Our target is a bacterial protein containing a DUF4304 domain, and our binder is a nanobody.

The target sequence, possibly just one domain of the protein: MSPKLAIPPEVRAEVERKIAEFNRKHLRGRAAYTARFRGRYVYVGREVAYDSPAPIFRLTYNGAMDNWDFAIYKYTSERYDPDEWFFPGAGKVDGTVEGALQAGLMAYPI

The starting nanobody: QVQLVESGGGLVQAGGSLRLSCAASGSISGFKKIGWYRQAPGKQRELVAAINSDGIIKYADSVKGRFTLSRDNAKNTVYLQMNSLKPEDTAVYYCNVRLDKYYWGQGTQVTVSS

Modelled complex:
């Protein structure tokens, strides 16, 4: 159960690479996605000329780079909500990091 | 590994009904989520209805009360009953099943004429 596990170092590196590539290709200095890793979770925020990234979504690792759980951050309740399925960009959520980054951009435009 | 085939789309007058089917080539009993999505021309794909592994079913506000998601576990098939159809329901409808990864069908066209 729990042993499947914290995110392995090679998975963390790949997530970071995908975020950096997305920032370069799609955000191009207007903003930057950042990630914090804790246990099975990746907390993804976005910085737009401020010190602290605004929370956008959380991913949960399930053993594969194409099967991440996704939870959008809801500012009205101040929590990541895996039960919020109907938001702009929900159709981009496909288990990949790239799909999640696209969904976050649609849900919370710059 | 798993193939999904949608059927039941077609041309229907406003106010009419259609029932979409999504047949899976293998067992989907271990699903985390099954959903129906649609994409109209020039628009982004949007979630229409979904069910999770706990049996919780949710619908987009635009279809509540008109569309009903159901399953036949013995047939590995998911349905979308669409009643009181409107021209704005015109789209390609896709089913999606999340198992060990995300599986998508090729879609079925629904066209609602006024």
């Amino acid at each position: 159960m729990s042993p499947k596990l914290a995110i392995p170092p090679e998975v963390r590196a790949e997530v970071e690479r995908k975020i950096a590539e997305f920032n370069r290709k799609h955000l191009r200095g207007r903003a930057a996605y950042t990630a914090r890793f804790r246990g099975r979770y990746v907390y993804v925020g976005r910085e737009v000329a401020y010190d602290s990234p605004a929370p956008i979504f959380r991913l949960t690792y399930n053993g594969a780079m194409d099967n991440w759980d996704f939870a959008i951050y809801k500012y009205t309740s101040e929590r990541y909500d895996p039960d919020e399925w109907f938001f702009p960009g929900a159709g981009k959520v496909d288990g990949t990091v790239e799909g999640a980054l696209q969904a976050g951009l649609m849900a919370y435009p710059i | 590994q798993v193939q999904l085939v949608e059927s039941g789309g077609g041309l229907v007058q406003a106010g009419g009904s259609l029932r979409l089917s999504c047949a899976a080539s293998g067992s989907i009993s271990g699903f985390k989520k099954i959903g129906w999505y649609r994409q109209a021309p020039g628009k982004q794909r949007e979630l229409v209805a979904a069910i999770n592994s706990d049996g919780i079913i949710k619908y987009a506000d635009s279809v509540k009360g008109r569309f009903t998601l159901s399953r036949d576990n013995a047939k590995n098939t998911v349905y979308l009953q669409m009643n009181s159809l409107k021209p704005e329901d015109t789209a390609v409808y896709y089913c999606n099943v999340r198992l060990d990864k995300y599986y998508w069908g090729q879609g079925t066209q629904v066209t609602v004429s006024s």

We number residues sequentially along each chain, without an antibody numbering scheme. The site on the target is mostly loops, with some strand and helix. It includes a polar stretch from Asp66 to Asp69, the aromatic pair Trp85 and Phe86, the segment from Ala90 to Gly95, and Met106.

At the start, the nanobody's first binding loop, CDR1, reaches target Asp69 and Trp85. CDR2 lies against the aromatic pair, while CDR3 meets the polar stretch and target Asp94 and Gly95. The framework also touches the aromatic pair, along with target Gly91 and Met106.

All the structures here are predictions, and every verdict on binding is computed from them rather than measured. Each candidate is built from the best design so far, the incumbent, and compared with it.

## Candidate 1: positions 33 and 102

We change the binder's lysine 33 to alanine and tyrosine 102 to glutamine, and the result is predicted to bind far worse. In the incumbent, Lys33 of CDR1 rests against target Trp85, and Tyr102 of CDR3 covers target Asp94 and Gly95. Both replacements offer less packing surface, a plausible cause, though the candidate cannot be placed reliably on the target.

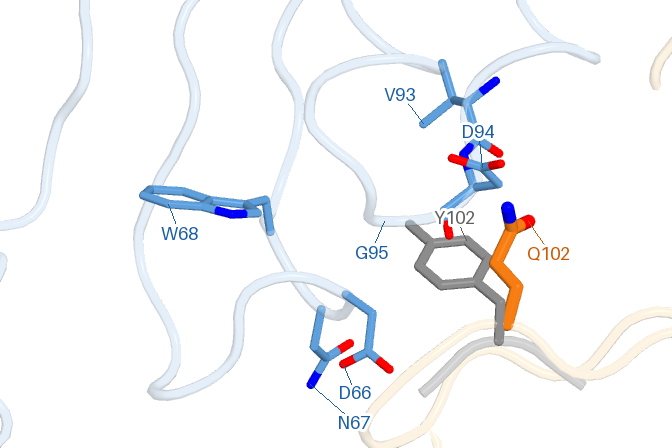
Tyrosine 102 to glutamine, overlaid on the incumbent's pose near target Asp94 and Gly95, with the old side chain gray, the new one orange and target residues blue. Here and below, any dashes link polar atoms that lie close in one sampled model; only those that persist from model to model count as bonds in the text.

## Candidate 2: positions 50 and 101

Alanine 50 to phenylalanine, with lysine 101 to phenylalanine, is predicted to be harmful. In CDR2, Ala50 touches target Trp85, and the new ring reaches Phe86 too. In CDR3, Phe101 presses on target Asp66 and Asn67, which the lysine only grazes. However, framework Arg45 loses its hydrogen bond to the backbone of target Gly91. The added bulk may disturb the overall fit despite the extra contact.

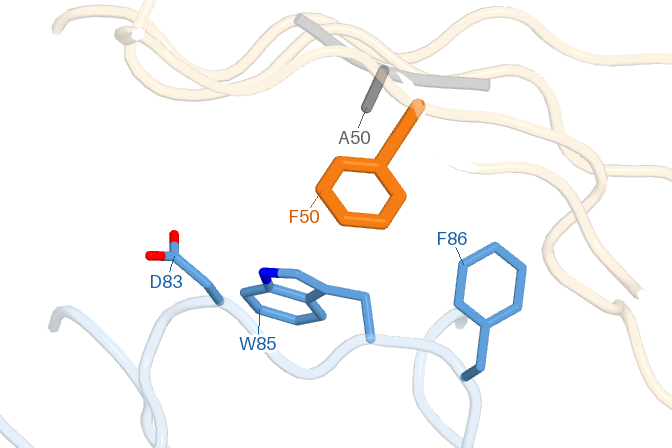
Alanine 50 to phenylalanine, beside target Asp83, Trp85 and Phe86.

## Candidate 3: positions 52 and 98

With asparagine 52 to tyrosine and arginine 98 to tryptophan, predicted binding falls sharply. Asn52 of CDR2 leans on target Trp85. Arg98 of CDR3 hydrogen-bonds to the backbone and side chain of target Asn67 and forms a salt bridge with Asp69. No dependable arrangement emerges for the candidate, but tryptophan cannot supply that positive charge, which may be part of the cost.

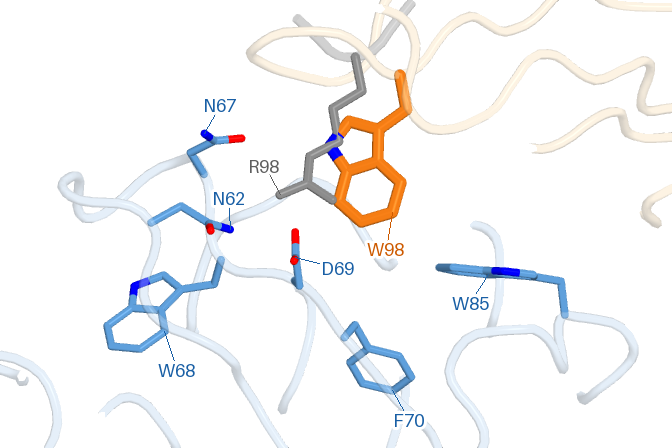
Arginine 98 to tryptophan, with target Asn67, Asp69 and their neighbors.

## Candidate 4: positions 50 and 102

Here we take alanine 50 to methionine and tyrosine 102 to lysine, and the nanobody is predicted to bind much worse. Long, flexible chains replace a methyl group against target Trp85 and a ring against target Asp94 and Gly95. You might expect lysine to pair with that aspartate, but the model is too uncertain to show where either new side chain goes.

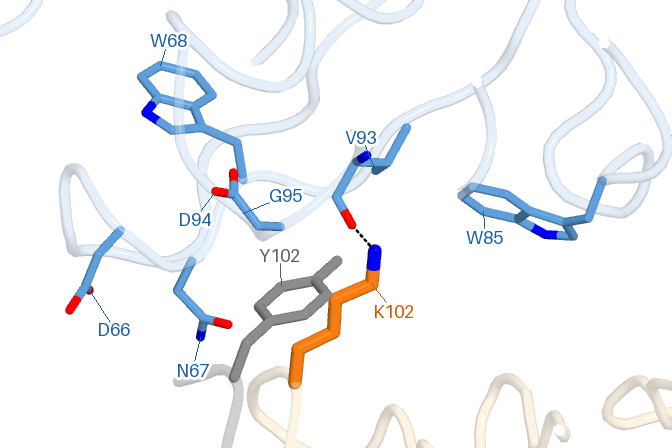
Tyrosine 102 to lysine, near target Val93, Asp94 and Gly95.

## Candidate 5: positions 32 and 101

Changing lysine 32 to threonine and lysine 101 to histidine is predicted to be harmful. Lys32 of CDR1 forms a salt bridge with target Asp69, while Lys101 only brushes target Asp66 and Asn67. The new contacts are unresolved. Neutral threonine cannot keep the bridge, which makes it a reasonable suspect.

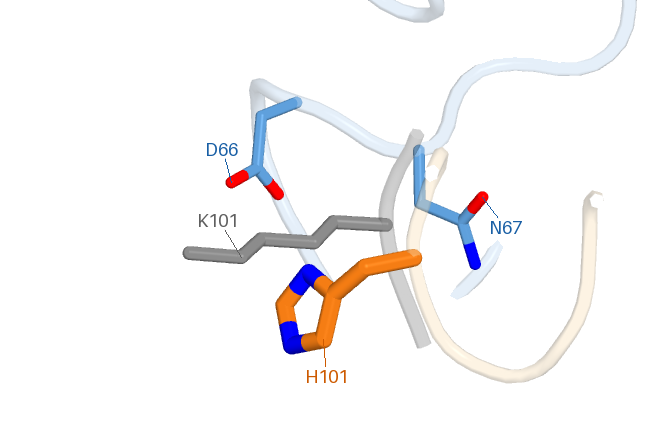
Lysine 101 to histidine, beside target Asp66 and Asn67.

## Candidate 6: positions 52 and 102

Asparagine 52 to aspartate and tyrosine 102 to aspartate give a candidate predicted to bind far worse. The original residues lie against target Trp85 and against Asp94 and Gly95, respectively. We have no trustworthy pose afterward, but adding negative charge at a site already rich in aspartates could cause repulsion, on top of losing the ring.

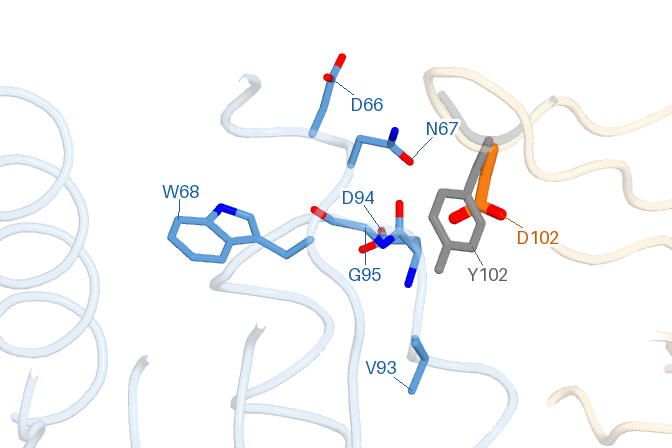
Tyrosine 102 to aspartate, overlaid on the incumbent's pose near target Asp94 and Gly95.

## Candidate 7: positions 58 and 59

Now come lysine 58 to asparagine and tyrosine 59 to serine, together predicted to be very harmful. In CDR2, Lys58 stretches along target Trp85 and Phe86 and hydrogen-bonds to the backbone of Asp83. Its neighbor Tyr59 hardly reaches target Phe86. Asparagine is probably too short to do the lysine's job, although the candidate's placement is uncertain.

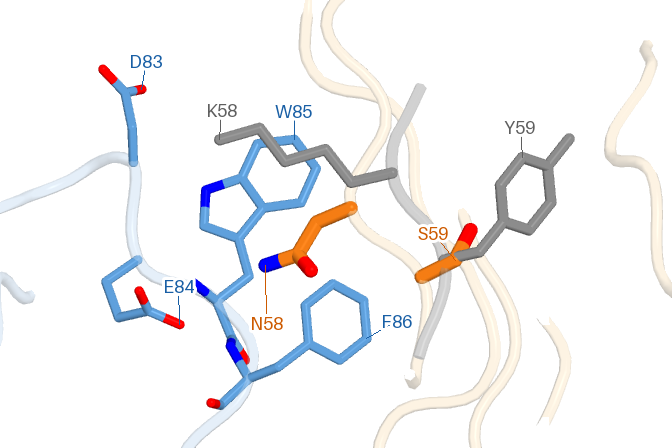
Lysine 58 to asparagine and tyrosine 59 to serine, overlaid on the incumbent's pose by target Asp83 through Phe86.

## Candidate 8: positions 52 and 59

After asparagine 52 to leucine and tyrosine 59 to glutamine, the binder is predicted to bind much worse. Its Asn52 sits against target Trp85, and its Tyr59 skims target Phe86. Leucine would seem a fair partner for tryptophan, so these contacts do not explain the loss, and there is no reliable new pose to consult.

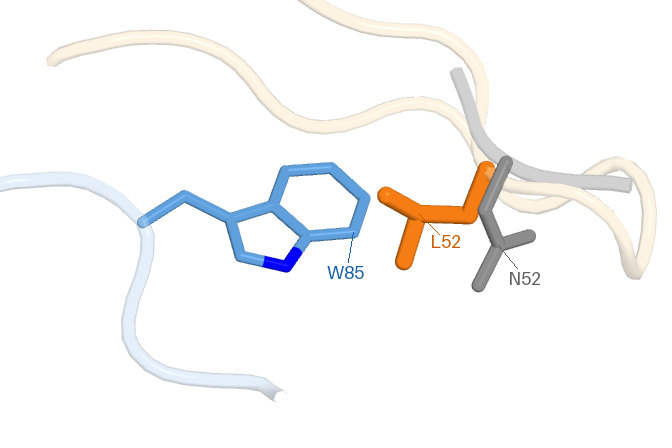
Asparagine 52 to leucine, overlaid on the incumbent's pose beside target Trp85.

## Candidate 9: positions 50 and 59

We change alanine 50 to glycine and tyrosine 59 to phenylalanine, and predicted binding worsens. Glycine removes the methyl group that meets target Trp85 and loosens the backbone, while phenylalanine drops a hydroxyl from a residue at the fringe of target Phe86. The glycine looks the likelier cause, but the new contacts cannot be established.

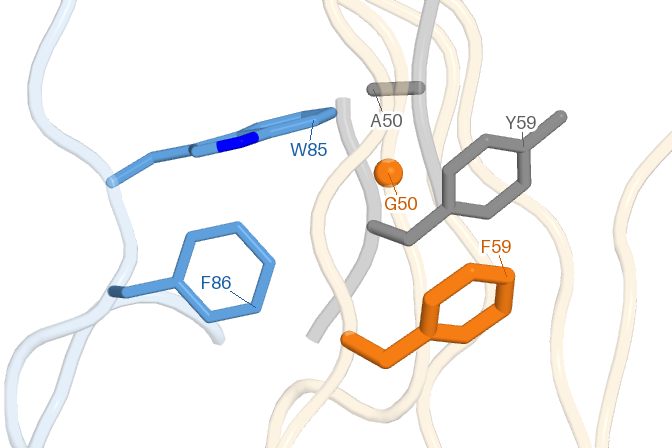
Alanine 50 to glycine and tyrosine 59 to phenylalanine, with target Trp85 and Phe86.

## Candidate 10: positions 33 and 101

Lysine 33 to arginine, with lysine 101 to glycine, is predicted to be helpful. Arg33 keeps the contact with target Trp85, and its flat, charged tip may suit that ring better. Gly101 grazes target Asn67, no longer reaches Asp66, and may let CDR3 settle differently. We cannot divide the credit, and both replacements go forward in the new incumbent.

Other contacts shift too. Binder Tyr102 now also touches target Val93 and hydrogen-bonds to the backbone of Trp68. Binder Ala50 and Lys58 rest on target Phe86 rather than Trp85, and the hydrogen bonds to the backbones of target Asp83 and Gly91 are gone.

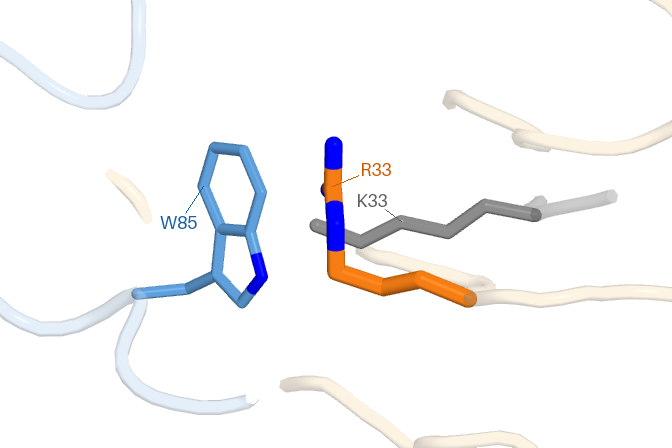
Lysine 33 to arginine, beside target Trp85.

## Candidate 11: positions 58 and 59

With lysine 58 to histidine and tyrosine 59 to leucine, the nanobody is predicted to bind far worse. Its Lys58 lies against target Phe86, which Tyr59 scarcely touches. The candidate finds no convincing pose. Histidine is shorter than lysine and mostly neutral, so reach or charge may matter here.

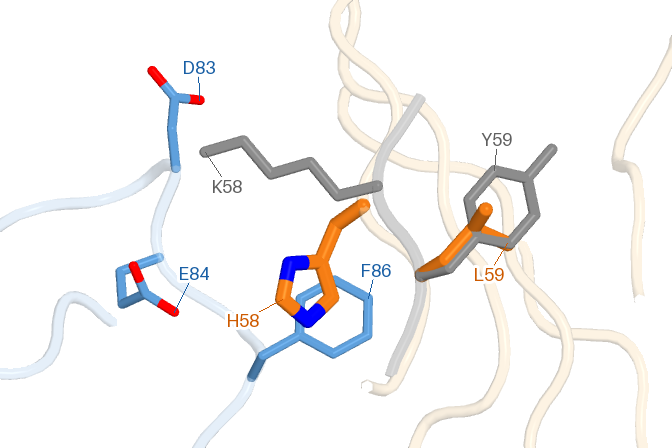
Lysine 58 to histidine and tyrosine 59 to leucine, overlaid on the incumbent's pose near target Asp83, Glu84 and Phe86.

## Candidate 12: positions 33 and 102

Returning arginine 33 to lysine while changing tyrosine 102 to asparagine is predicted to be very harmful. The pair alters the contact with target Trp85 and removes the side chain that spans target Val93 to Gly95. Asparagine is probably too small to cover that stretch and also reach the Trp68 backbone, though its position is uncertain.

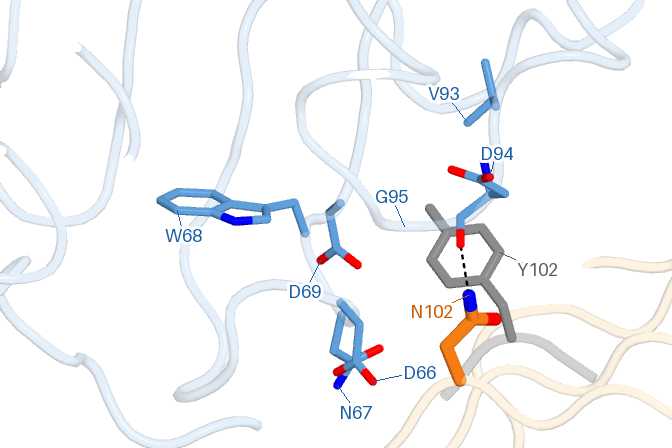
Tyrosine 102 to asparagine, near target Trp68 and Val93 through Gly95.

## Candidate 13: positions 58 and 100

Lysine 58 to tyrosine and aspartate 100 to leucine bring a large drop in predicted binding. In the incumbent, Lys58 meets target Phe86, and Asp100 of CDR3 hydrogen-bonds through its own backbone to target Asn67. In principle the replacements could keep both interactions, so without a credible pose the cause stays open.

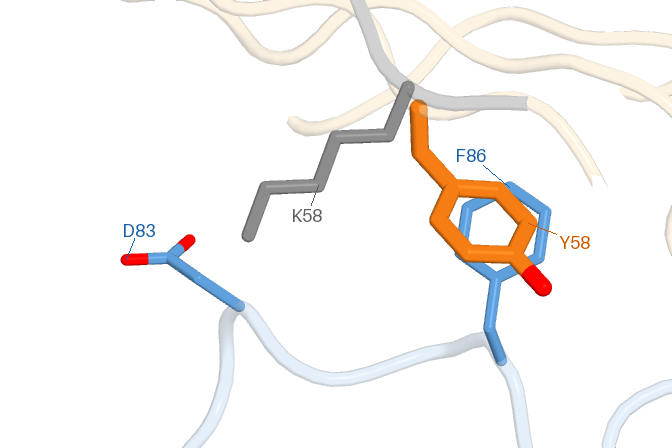
Lysine 58 to tyrosine, overlaid on the incumbent's pose beside target Asp83 and Phe86.

## Candidate 14: positions 33 and 102

We pair arginine 33 to lysine with tyrosine 102 to phenylalanine, and the result is predicted to bind much worse. Lys33 still meets target Trp85. Phe102 stays on target Asp94 and Gly95 but loses Val93 and the hydrogen bond to Trp68. Binder Arg45 regains its bond to target Gly91, and binder Ala50 and Asn52 return to target Trp85, without making up the difference. The tyrosine hydroxyl may matter, but so may the arginine.

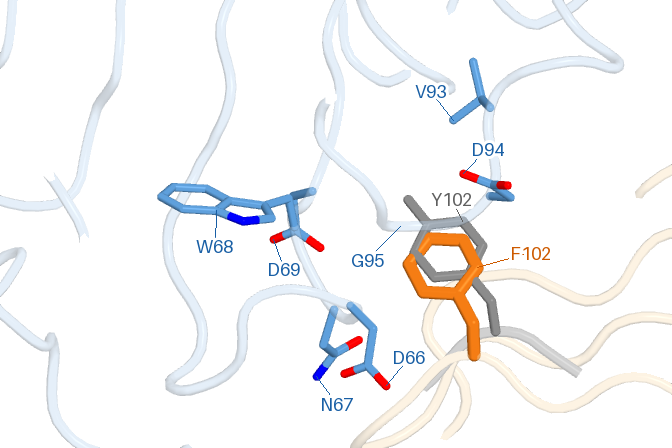
Tyrosine 102 to phenylalanine, with target Trp68 and Val93 through Gly95.

## Candidate 15: positions 33 and 98

Arginine 33 to lysine, this time with arginine 98 to histidine, is predicted to be strongly harmful. His98 hydrogen-bonds to target Asn67 and Asp69, but lacks the salt bridge and the bond to the Asn67 backbone. Binder Lys33 stays on target Trp85, joined by Ala50 and Asn52, and binder Lys58 recovers its bond to target Asp83. Polarity alone may be insufficient at position 98, though the change at 33 clouds that reading.

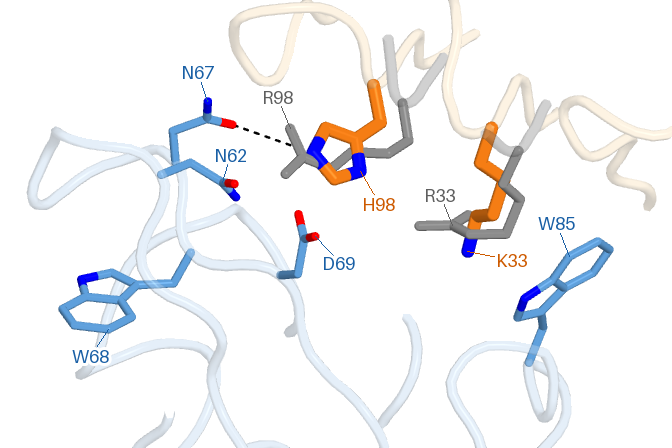
Arginine 98 to histidine and arginine 33 to lysine, near target Asn67, Asp69 and Trp85.

## Candidate 16: positions 59 and 100

The candidate carrying tyrosine 59 to valine and aspartate 100 to tryptophan is predicted to bind far worse. Tyr59 has only a glancing contact with target Phe86, and Asp100 holds target Asn67 through its backbone. A bulky tryptophan might distort CDR3, but the predicted complex is too uncertain to tell.

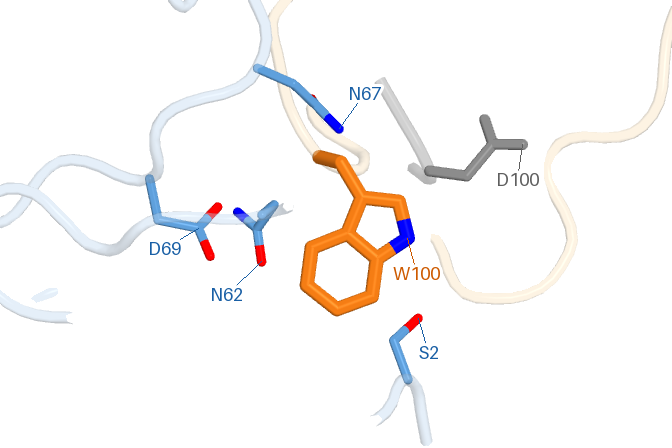
Aspartate 100 to tryptophan, overlaid on the incumbent's pose near target Asn62, Asn67 and Asp69.

## Candidate 17: positions 101 and 102

When we change glycine 101 to serine and tyrosine 102 to asparagine, predicted binding falls steeply. Gly101 just brushes target Asn67, whereas Tyr102 engages target Trp68 and Val93 to Gly95. Neither replacement can be located with confidence. Binder Arg33 is retained here, which strengthens the suspicion that losing the tyrosine is costly in itself.

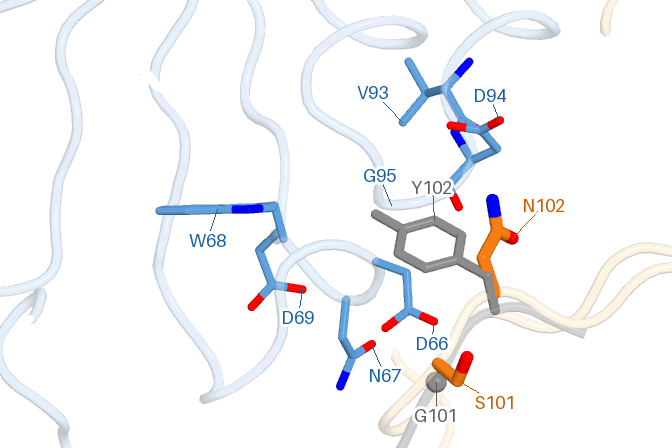
Glycine 101 to serine and tyrosine 102 to asparagine, overlaid on the incumbent's pose near target Asn67, Trp68 and Asp94.

## Candidate 18: positions 50 and 59

With alanine 50 to threonine and tyrosine 59 to phenylalanine, the nanobody is predicted to bind better and becomes the incumbent. Thr50 rests on target Phe86 and Phe59 grazes it, just as their predecessors do, so the contacts do not explain the gain. Phe59 also appears in the unfavorable pairing with Gly50, hinting that threonine's modest bulk helps, although the background sequences differ.

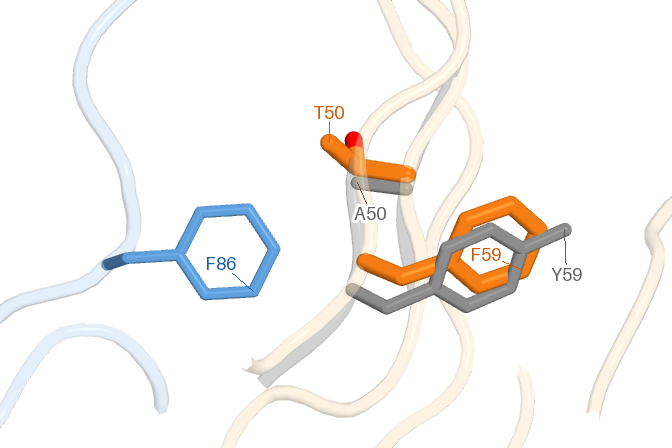
Alanine 50 to threonine and tyrosine 59 to phenylalanine, beside target Phe86.

## What the target wants

The best design overall carries lysine 33 to arginine, alanine 50 to threonine, tyrosine 59 to phenylalanine and lysine 101 to glycine. It is predicted to bind far better than the start, with moderate confidence in the modelled interface.

Its sequence: QVQLVESGGGLVQAGGSLRLSCAASGSISGFKRIGWYRQAPGKQRELVATINSDGIIKFADSVKGRFTLSRDNAKNTVYLQMNSLKPEDTAVYYCNVRLDGYYWGQGTQVTVSS

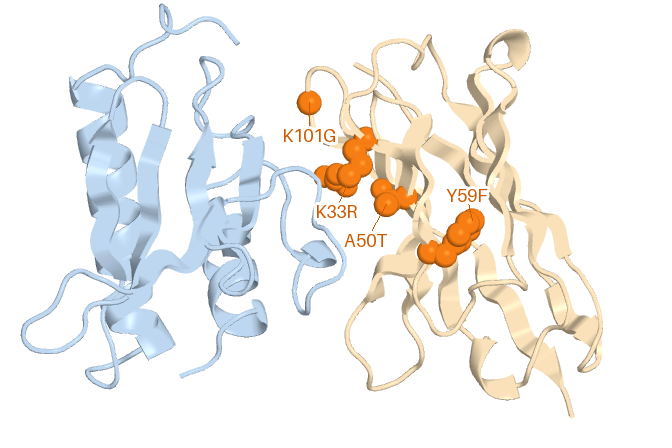
The whole final complex, with the target pale blue, the binder pale orange and side chains that differ from the start as orange spheres.

Because replacements always come in pairs, our lessons about single positions are inferences. At the target's polar stretch, the predictions favor positive charge from binder Lys32 and Arg98 facing Asp69, with Arg98 and the Asp100 backbone holding target Asn67. They favor tyrosine at binder position 102, covering target Val93 to Gly95 and bonding to the Trp68 backbone, with a glycine beside it at 101.

Around the target's aromatic pair, they favor binder Arg33 on Trp85, and a compact Thr50 and long Lys58 on Phe86, with Phe59 at the edge. The binder's framework residues Tyr37, Gln44, Leu47 and Ala60 complete the interface, though they are never varied.

The predictions disfavor pairs that remove those positive charges, replace binder Asn52 or Tyr102, give up the ring at 59, put glycine or a large side chain at 50, or add hydrophobic bulk at 100 or 101. What they favor is modest adjustment around preserved charged and aromatic contacts.